Scientist: The site on this Transposase IS200-like domain-containing protein from Bacillaceae mixes glutamates and basic residues with exposed aromatic and aliphatic side chains. How does a nanobody cover the greasy parts while satisfying the charges between them?

The target sequence is: MSWRDDYKNQNYRSRRVLQIVNDHGDEMEIETISIKDHWHVIITICQEKHPFSEYLAEGIDHKSEKAAARKALKKLYQKAYPNQ

The starting nanobody is: QVQLQESGGGLVQAGGSLRLSCAASGSVSGIYRSGWYRQAPGKEREFVAAIRDDGYTGYADSVKGRFTISRDNAKNTVYLQMNSLKPEDTAVYYCAVRNRRNRGRPYWGQGTQVTVSS

Numbering runs sequentially along each chain, with no antibody scheme, and every swap is in the binder.

Colleague: All structures and outcomes here come from computation, not experiment. In the starting model, the binder's framework lies against target W3 and L56, CDR2 sits by target F52, and CDR1 and CDR3 reach toward glutamates. Each candidate is built on the best design so far, the incumbent, and compared with it.

Scientist: Take T57M in CDR2, where the threonine only grazes target F52.

Colleague: It ranks worse, and the complex can no longer be modelled reliably. Methionine's length may be awkward there, but so faint an original contact explains little.

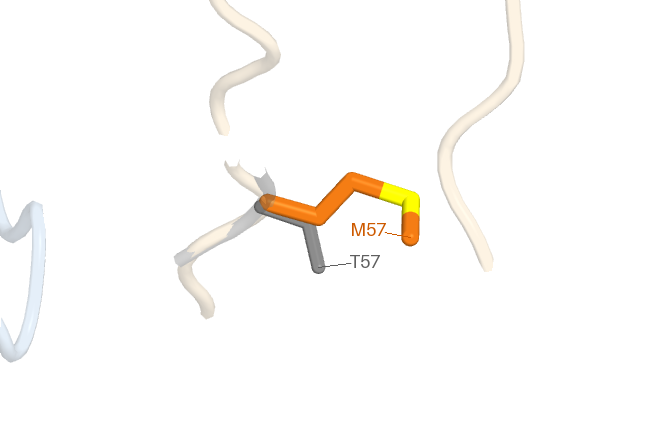
T57M is overlaid on the earlier pose with no target residue near enough to draw; close-ups show old side chains gray, new ones orange and target residues blue. The close-ups each come from a single predicted structure, whose polar contacts are dashed; only those that persist from model to model count as bonds in the text.

Scientist: Its neighbor G58 also just brushes target F52. What does G58F do?

Colleague: That candidate ranks worse, with no dependable placement. A phenyl ring where there was no side chain could crowd the interface.

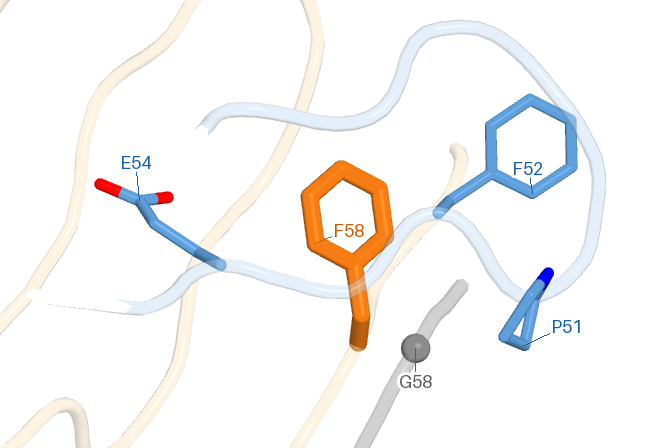
G58F is shown with target P51, F52 and E54.

Scientist: In CDR1, R33 touches target C46, hydrogen-bonds to the Q47 backbone and forms salt bridges with E48 and E54. How about R33K?

Colleague: Lysine ranks worse and leaves the binding mode uncertain. The charge is unchanged, so the site probably needs arginine's reach and its broad guanidinium group, which can serve several acceptors at once.

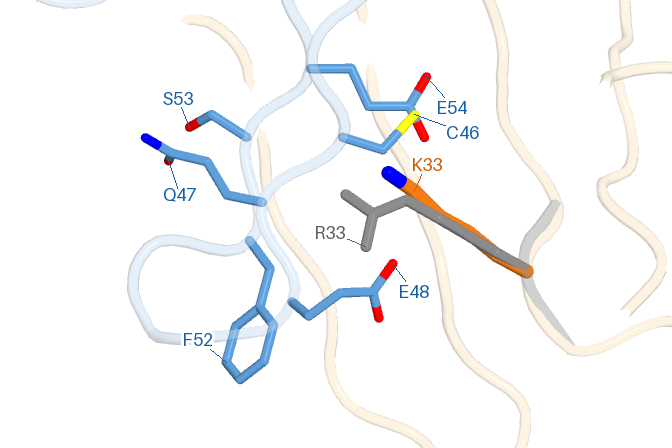
R33K is overlaid on the earlier pose beside target C46, Q47, E48 and E54.

Scientist: Consider T57V/Y59Q/R105K. T57 skims target F52, Y59 has no lasting contact, and R105 in CDR3 rests on target V17 and E29, near the like-charged R15.

Colleague: The combination ranks worse, without a trustworthy structure. Lysine would not remove the like-charge pairing, but no single swap can be blamed.

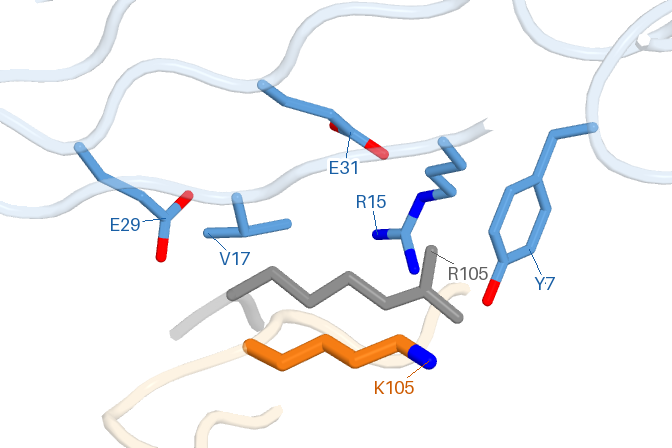
R105K is shown with target R15, V17 and E29.

Scientist: And R33G/R52W/Y59E? R33 has its polar network and Y59 is free. R52, in CDR2, lies against target F52 and holds target E48 by both side chain and backbone.

Colleague: This ranks worse, and no clear arrangement emerges. Removing both arginines from target E48 while adding an acid plausibly spoils the charge match, though the effects are inseparable.

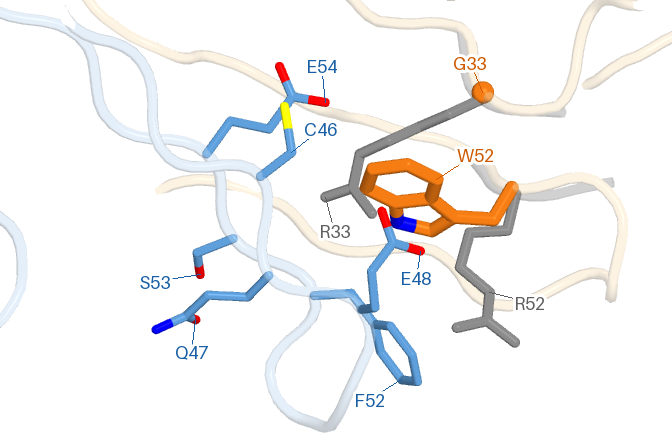
R33G and R52W are overlaid on the earlier pose near target E48, F52 and E54.

Scientist: Y56 in CDR2 leans on target F52. What happens with Y56F?

Colleague: It ranks worse, with the docking in doubt. Only a hydroxyl is removed, and it had no modelled hydrogen bond to the target, so the contacts don't explain this.

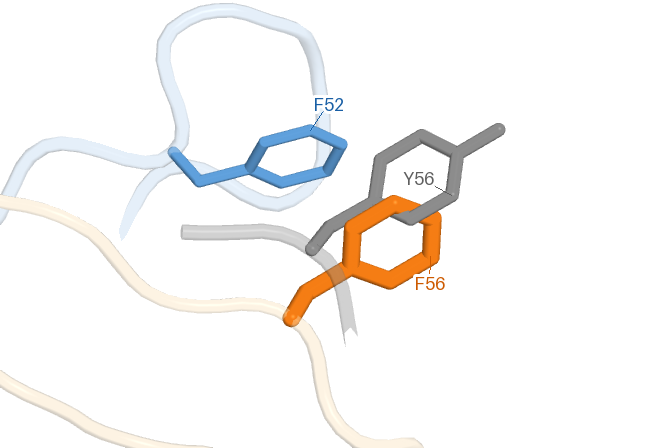
Y56F is shown with target F52.

Scientist: R98 in CDR3 forms a salt bridge with target E29 and touches C46. What about R98L?

Colleague: Leucine ranks worse and yields no credible complex. It could offer nonpolar contact to the cysteine, but nothing to the carboxylate.

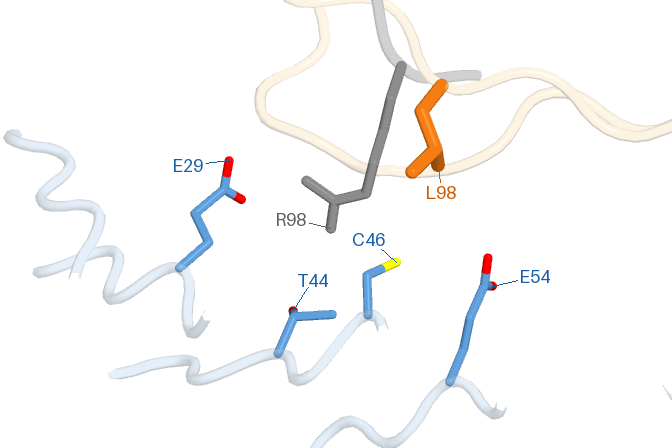
R98L is shown with target E29, T44, C46 and E54.

Scientist: Does R98H differ, replacing those same contacts with a polar ring?

Colleague: It also ranks worse, with its position unresolved. Histidine is shorter and mostly neutral, so both results suggest a need for a long, positive side chain.

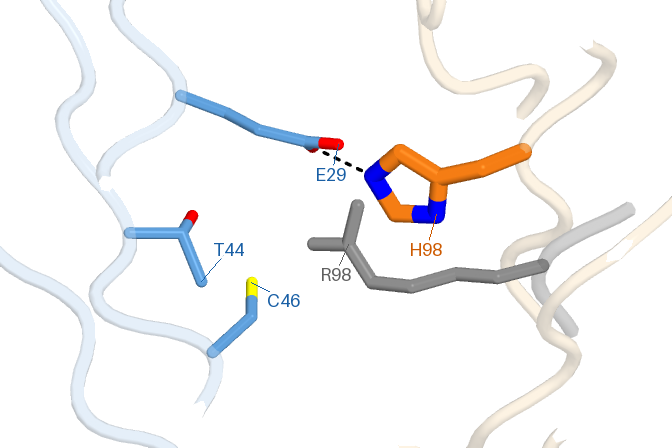
R98H is shown with target E29, T44 and C46.

Scientist: Then T57V/R98A/G104K. T57 is at the fringe of target F52, R98 pairs with target E29, and G104 in CDR3 hardly reaches target Q19 and E29.

Colleague: The candidate ranks worse and cannot be placed with confidence. Losing R98 may be enough to account for that; the lysine is not tested separately.

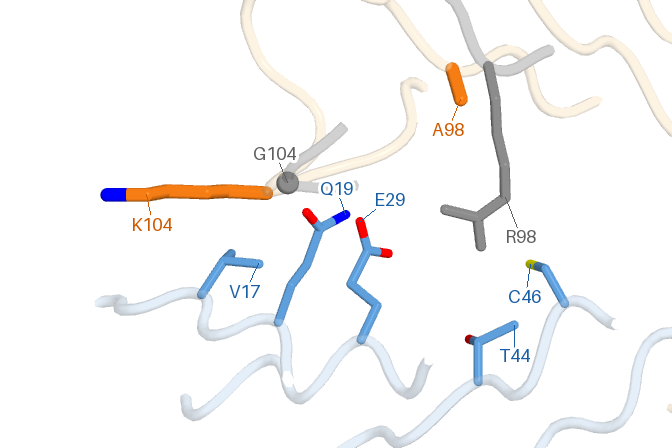
R98A and G104K are shown with target V17, Q19, E29 and C46.

Scientist: What about G104A alone, at that same light contact with target Q19 and E29?

Colleague: It ranks far better and becomes the incumbent. The methyl group settles against target V17. Binder Y32 gains a hydrogen bond to target E48, while the backbone of binder R103 loses one to target Q19. Alanine may both fill a small gap and restrict a flexible loop.

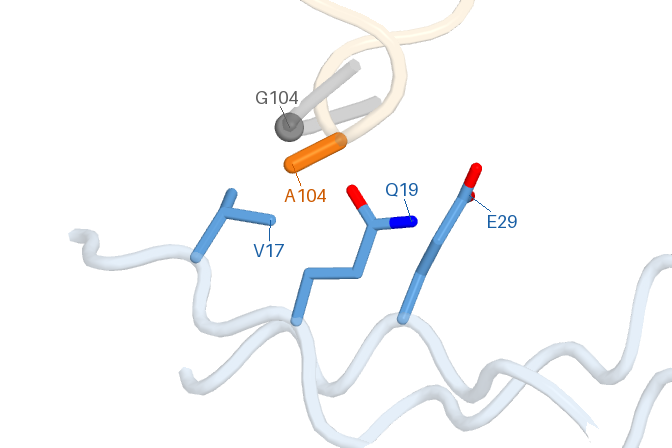
G104A is shown with target V17, Q19 and E29.

Scientist: Back in CDR2, take I51V/Y56D/T57P. Y56 rests on target F52, which I51 and T57 merely graze.

Colleague: The trio ranks better and is carried forward. D56 hydrogen-bonds to target H50 and still touches F52. P57 stays marginal, and V51 has no consistent contact. The new polar bond is a plausible cause, as is stiffening by proline, but neither is isolated.

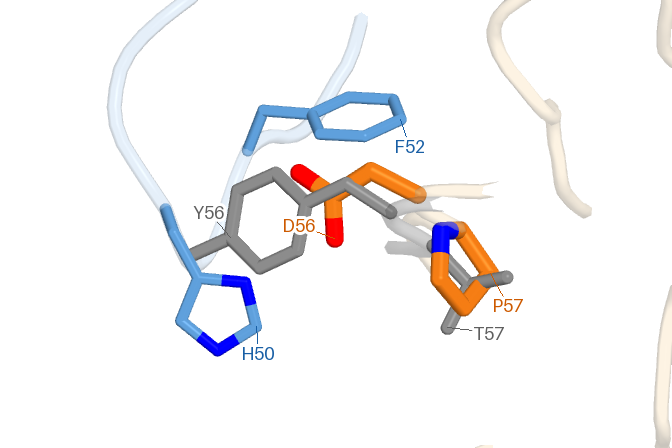
Y56D and T57P are shown with target H50 and F52.

Scientist: How does R52V/Y59F/A104Q fare? R52 engages target E48 and F52, Y59 now skims F52, and A104 meets target V17.

Colleague: It ranks far worse, and the predicted complex becomes unreliable. Valine cannot keep the salt bridge, and glutamine may be too large for alanine's space. Either could contribute.

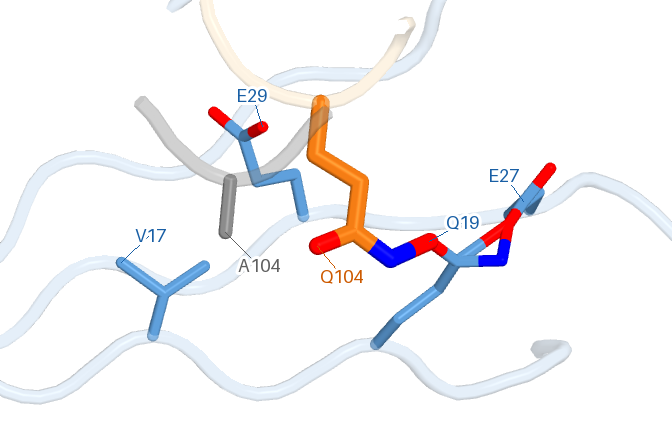
A104Q is shown with target V17, Q19, E27 and E29.

Scientist: And R33Y/D56N/R98K? R33 keeps its network and also touches target F52. D56 contacts target H50 and F52, while R98 bridges target E29 and E54 beside C46.

Colleague: That ranks far worse, with no convincing fit. Losing R33 is a likely contributor, given the earlier lysine result, but this says little about N56 or K98 individually.

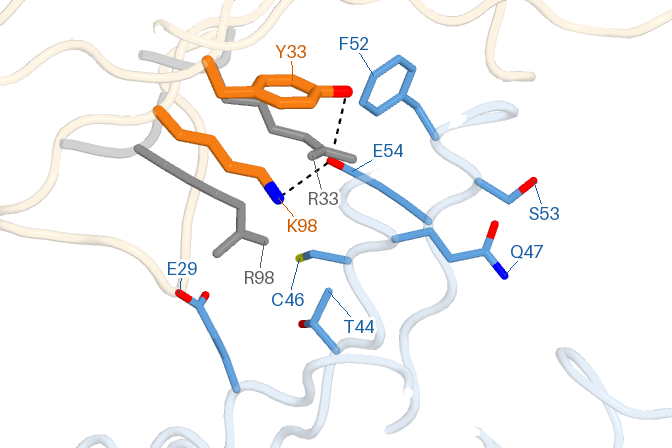
R33Y and R98K are shown with target E29, C46, F52 and E54.

Scientist: P106 in CDR3 makes only glancing contact with target Y7 and R15. What comes of P106L?

Colleague: It ranks better, giving a new incumbent. The leucine itself only brushes target T44 and E54. Elsewhere, binder E44 meets target E58 and hydrogen-bonds to its backbone, A104 gains target Q19, and D56 slips off target F52. Releasing proline's constraint may let the binder reseat.

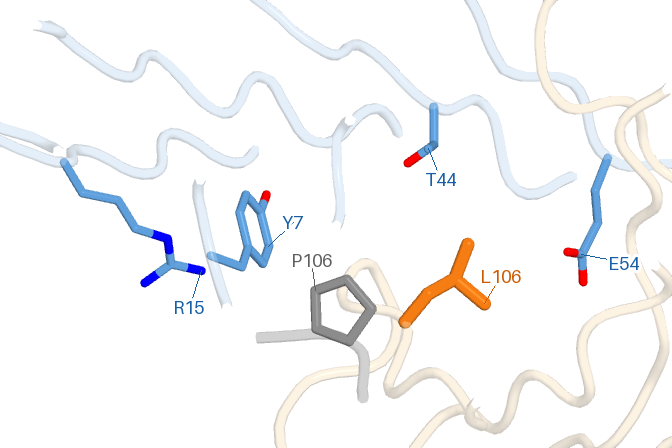
P106L is shown with target Y7, R15, T44 and E54.

Scientist: V51 now lightly touches target F52. What if V51I restores the original residue?

Colleague: It ranks about the same, so valine stays. Isoleucine is just as peripheral; D56 regains target F52 while A104 loses target Q19. The position seems indifferent between these side chains.

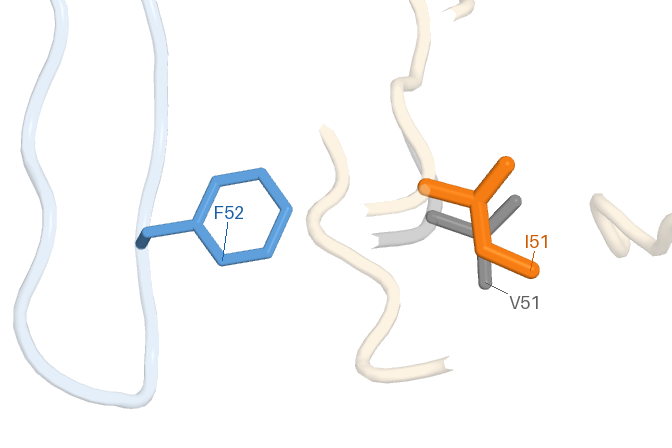
V51I is shown with target F52.

Scientist: Consider G58A/Y59S/A104G. G58 grazes target F52, Y59 skims F52 and S53, and A104 sits against target Q19 and E29.

Colleague: Together they rank worse. A58 gains contact with target F52, but S59 disengages and G104 keeps only a faint touch. R33 shifts toward target C46, E54 and the F52 backbone, giving up its bonds to Q47 and E48, and Y32 loses its hydrogen bond to target E48. Glycine's return may undo alanine's benefit, though the other swaps could share responsibility.

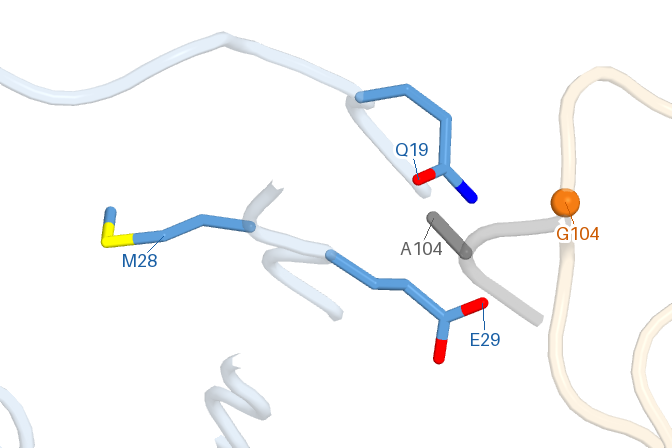
A104G is shown with target Q19, M28 and E29.

Scientist: What about V28T/P57V/Y59R? V28 in CDR1 has no stable contact, P57 brushes target F52, and Y59 brushes both F52 and S53.

Colleague: This candidate ranks better and takes over as incumbent. T28 remains off the target, and V57 and R59 only skim target F52. D56 recovers its contact with that ring, while R105 loses close packing with target E29. These contacts don't explain the gain. They do show that V57, present in earlier losing combinations, can be accommodated.

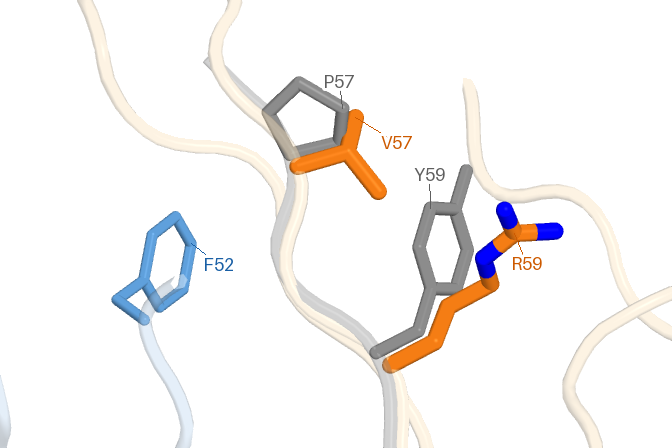
Y59R and P57V are shown with target F52.

Scientist: R33 now bonds to the target Q47 backbone, bridges E48 and E54, and lies against F52. How does R33L do?

Colleague: It ranks far worse. Leucine keeps the contact with target F52 but none of the polar bonds. Binder Y32 also lets go of target E48, and binder E44 loses target A57. Nonpolar contact evidently cannot stand in for arginine's network.

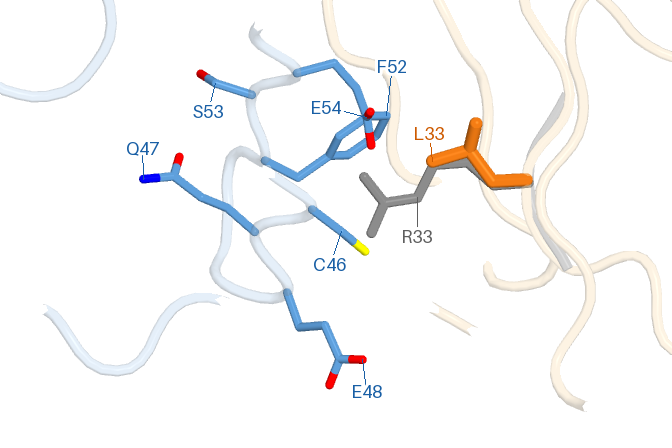
R33L is shown with target Q47, E48, F52 and E54.

Scientist: So which design comes out on top?

Colleague: The one carrying V28T/I51V/Y56D/T57V/Y59R/G104A/P106L. It ranks far better than the start and has a confidently predicted interface, though whether it really binds is unknown.

Its sequence is: QVQLQESGGGLVQAGGSLRLSCAASGSTSGIYRSGWYRQAPGKEREFVAAVRDDGDVGRADSVKGRFTISRDNAKNTVYLQMNSLKPEDTAVYYCAVRNRRNRARLYWGQGTQVTVSS

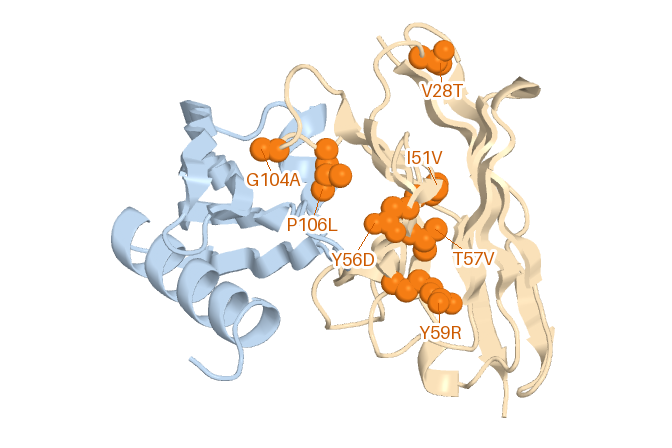
The final complex shows the target pale blue, the binder pale orange and side chains that differ from the start as orange spheres.

Scientist: What does this target want from a binder?

Colleague: The predictions favor arginines facing its glutamates. Binder R33 spans target E48 and E54, and R98 ends up paired with target E54; single swaps support keeping both. R52 holds target E48, although it is replaced only in combinations. R103 reaches target E27 and E48, R105 pairs with target E29, and Y32 adds a hydrogen bond to target E48.

The framework supplies the nonpolar cover, with binder Y37, R45, Y94 and W108 over the patch formed by target W3 and L56. Binder E44 meets target K75 and K79. None of these is varied, so their importance is inferred from contacts alone.

In CDR3, the models prefer alanine to glycine at 104 and leucine to proline at 106. In CDR2, they accept aspartate at 56 as a partner for target H50, with valine or isoleucine at 51. They argue against methionine at 57, phenylalanine at 56 or 58, and above all trading the arginines at 33 and 98 for shorter or uncharged side chains.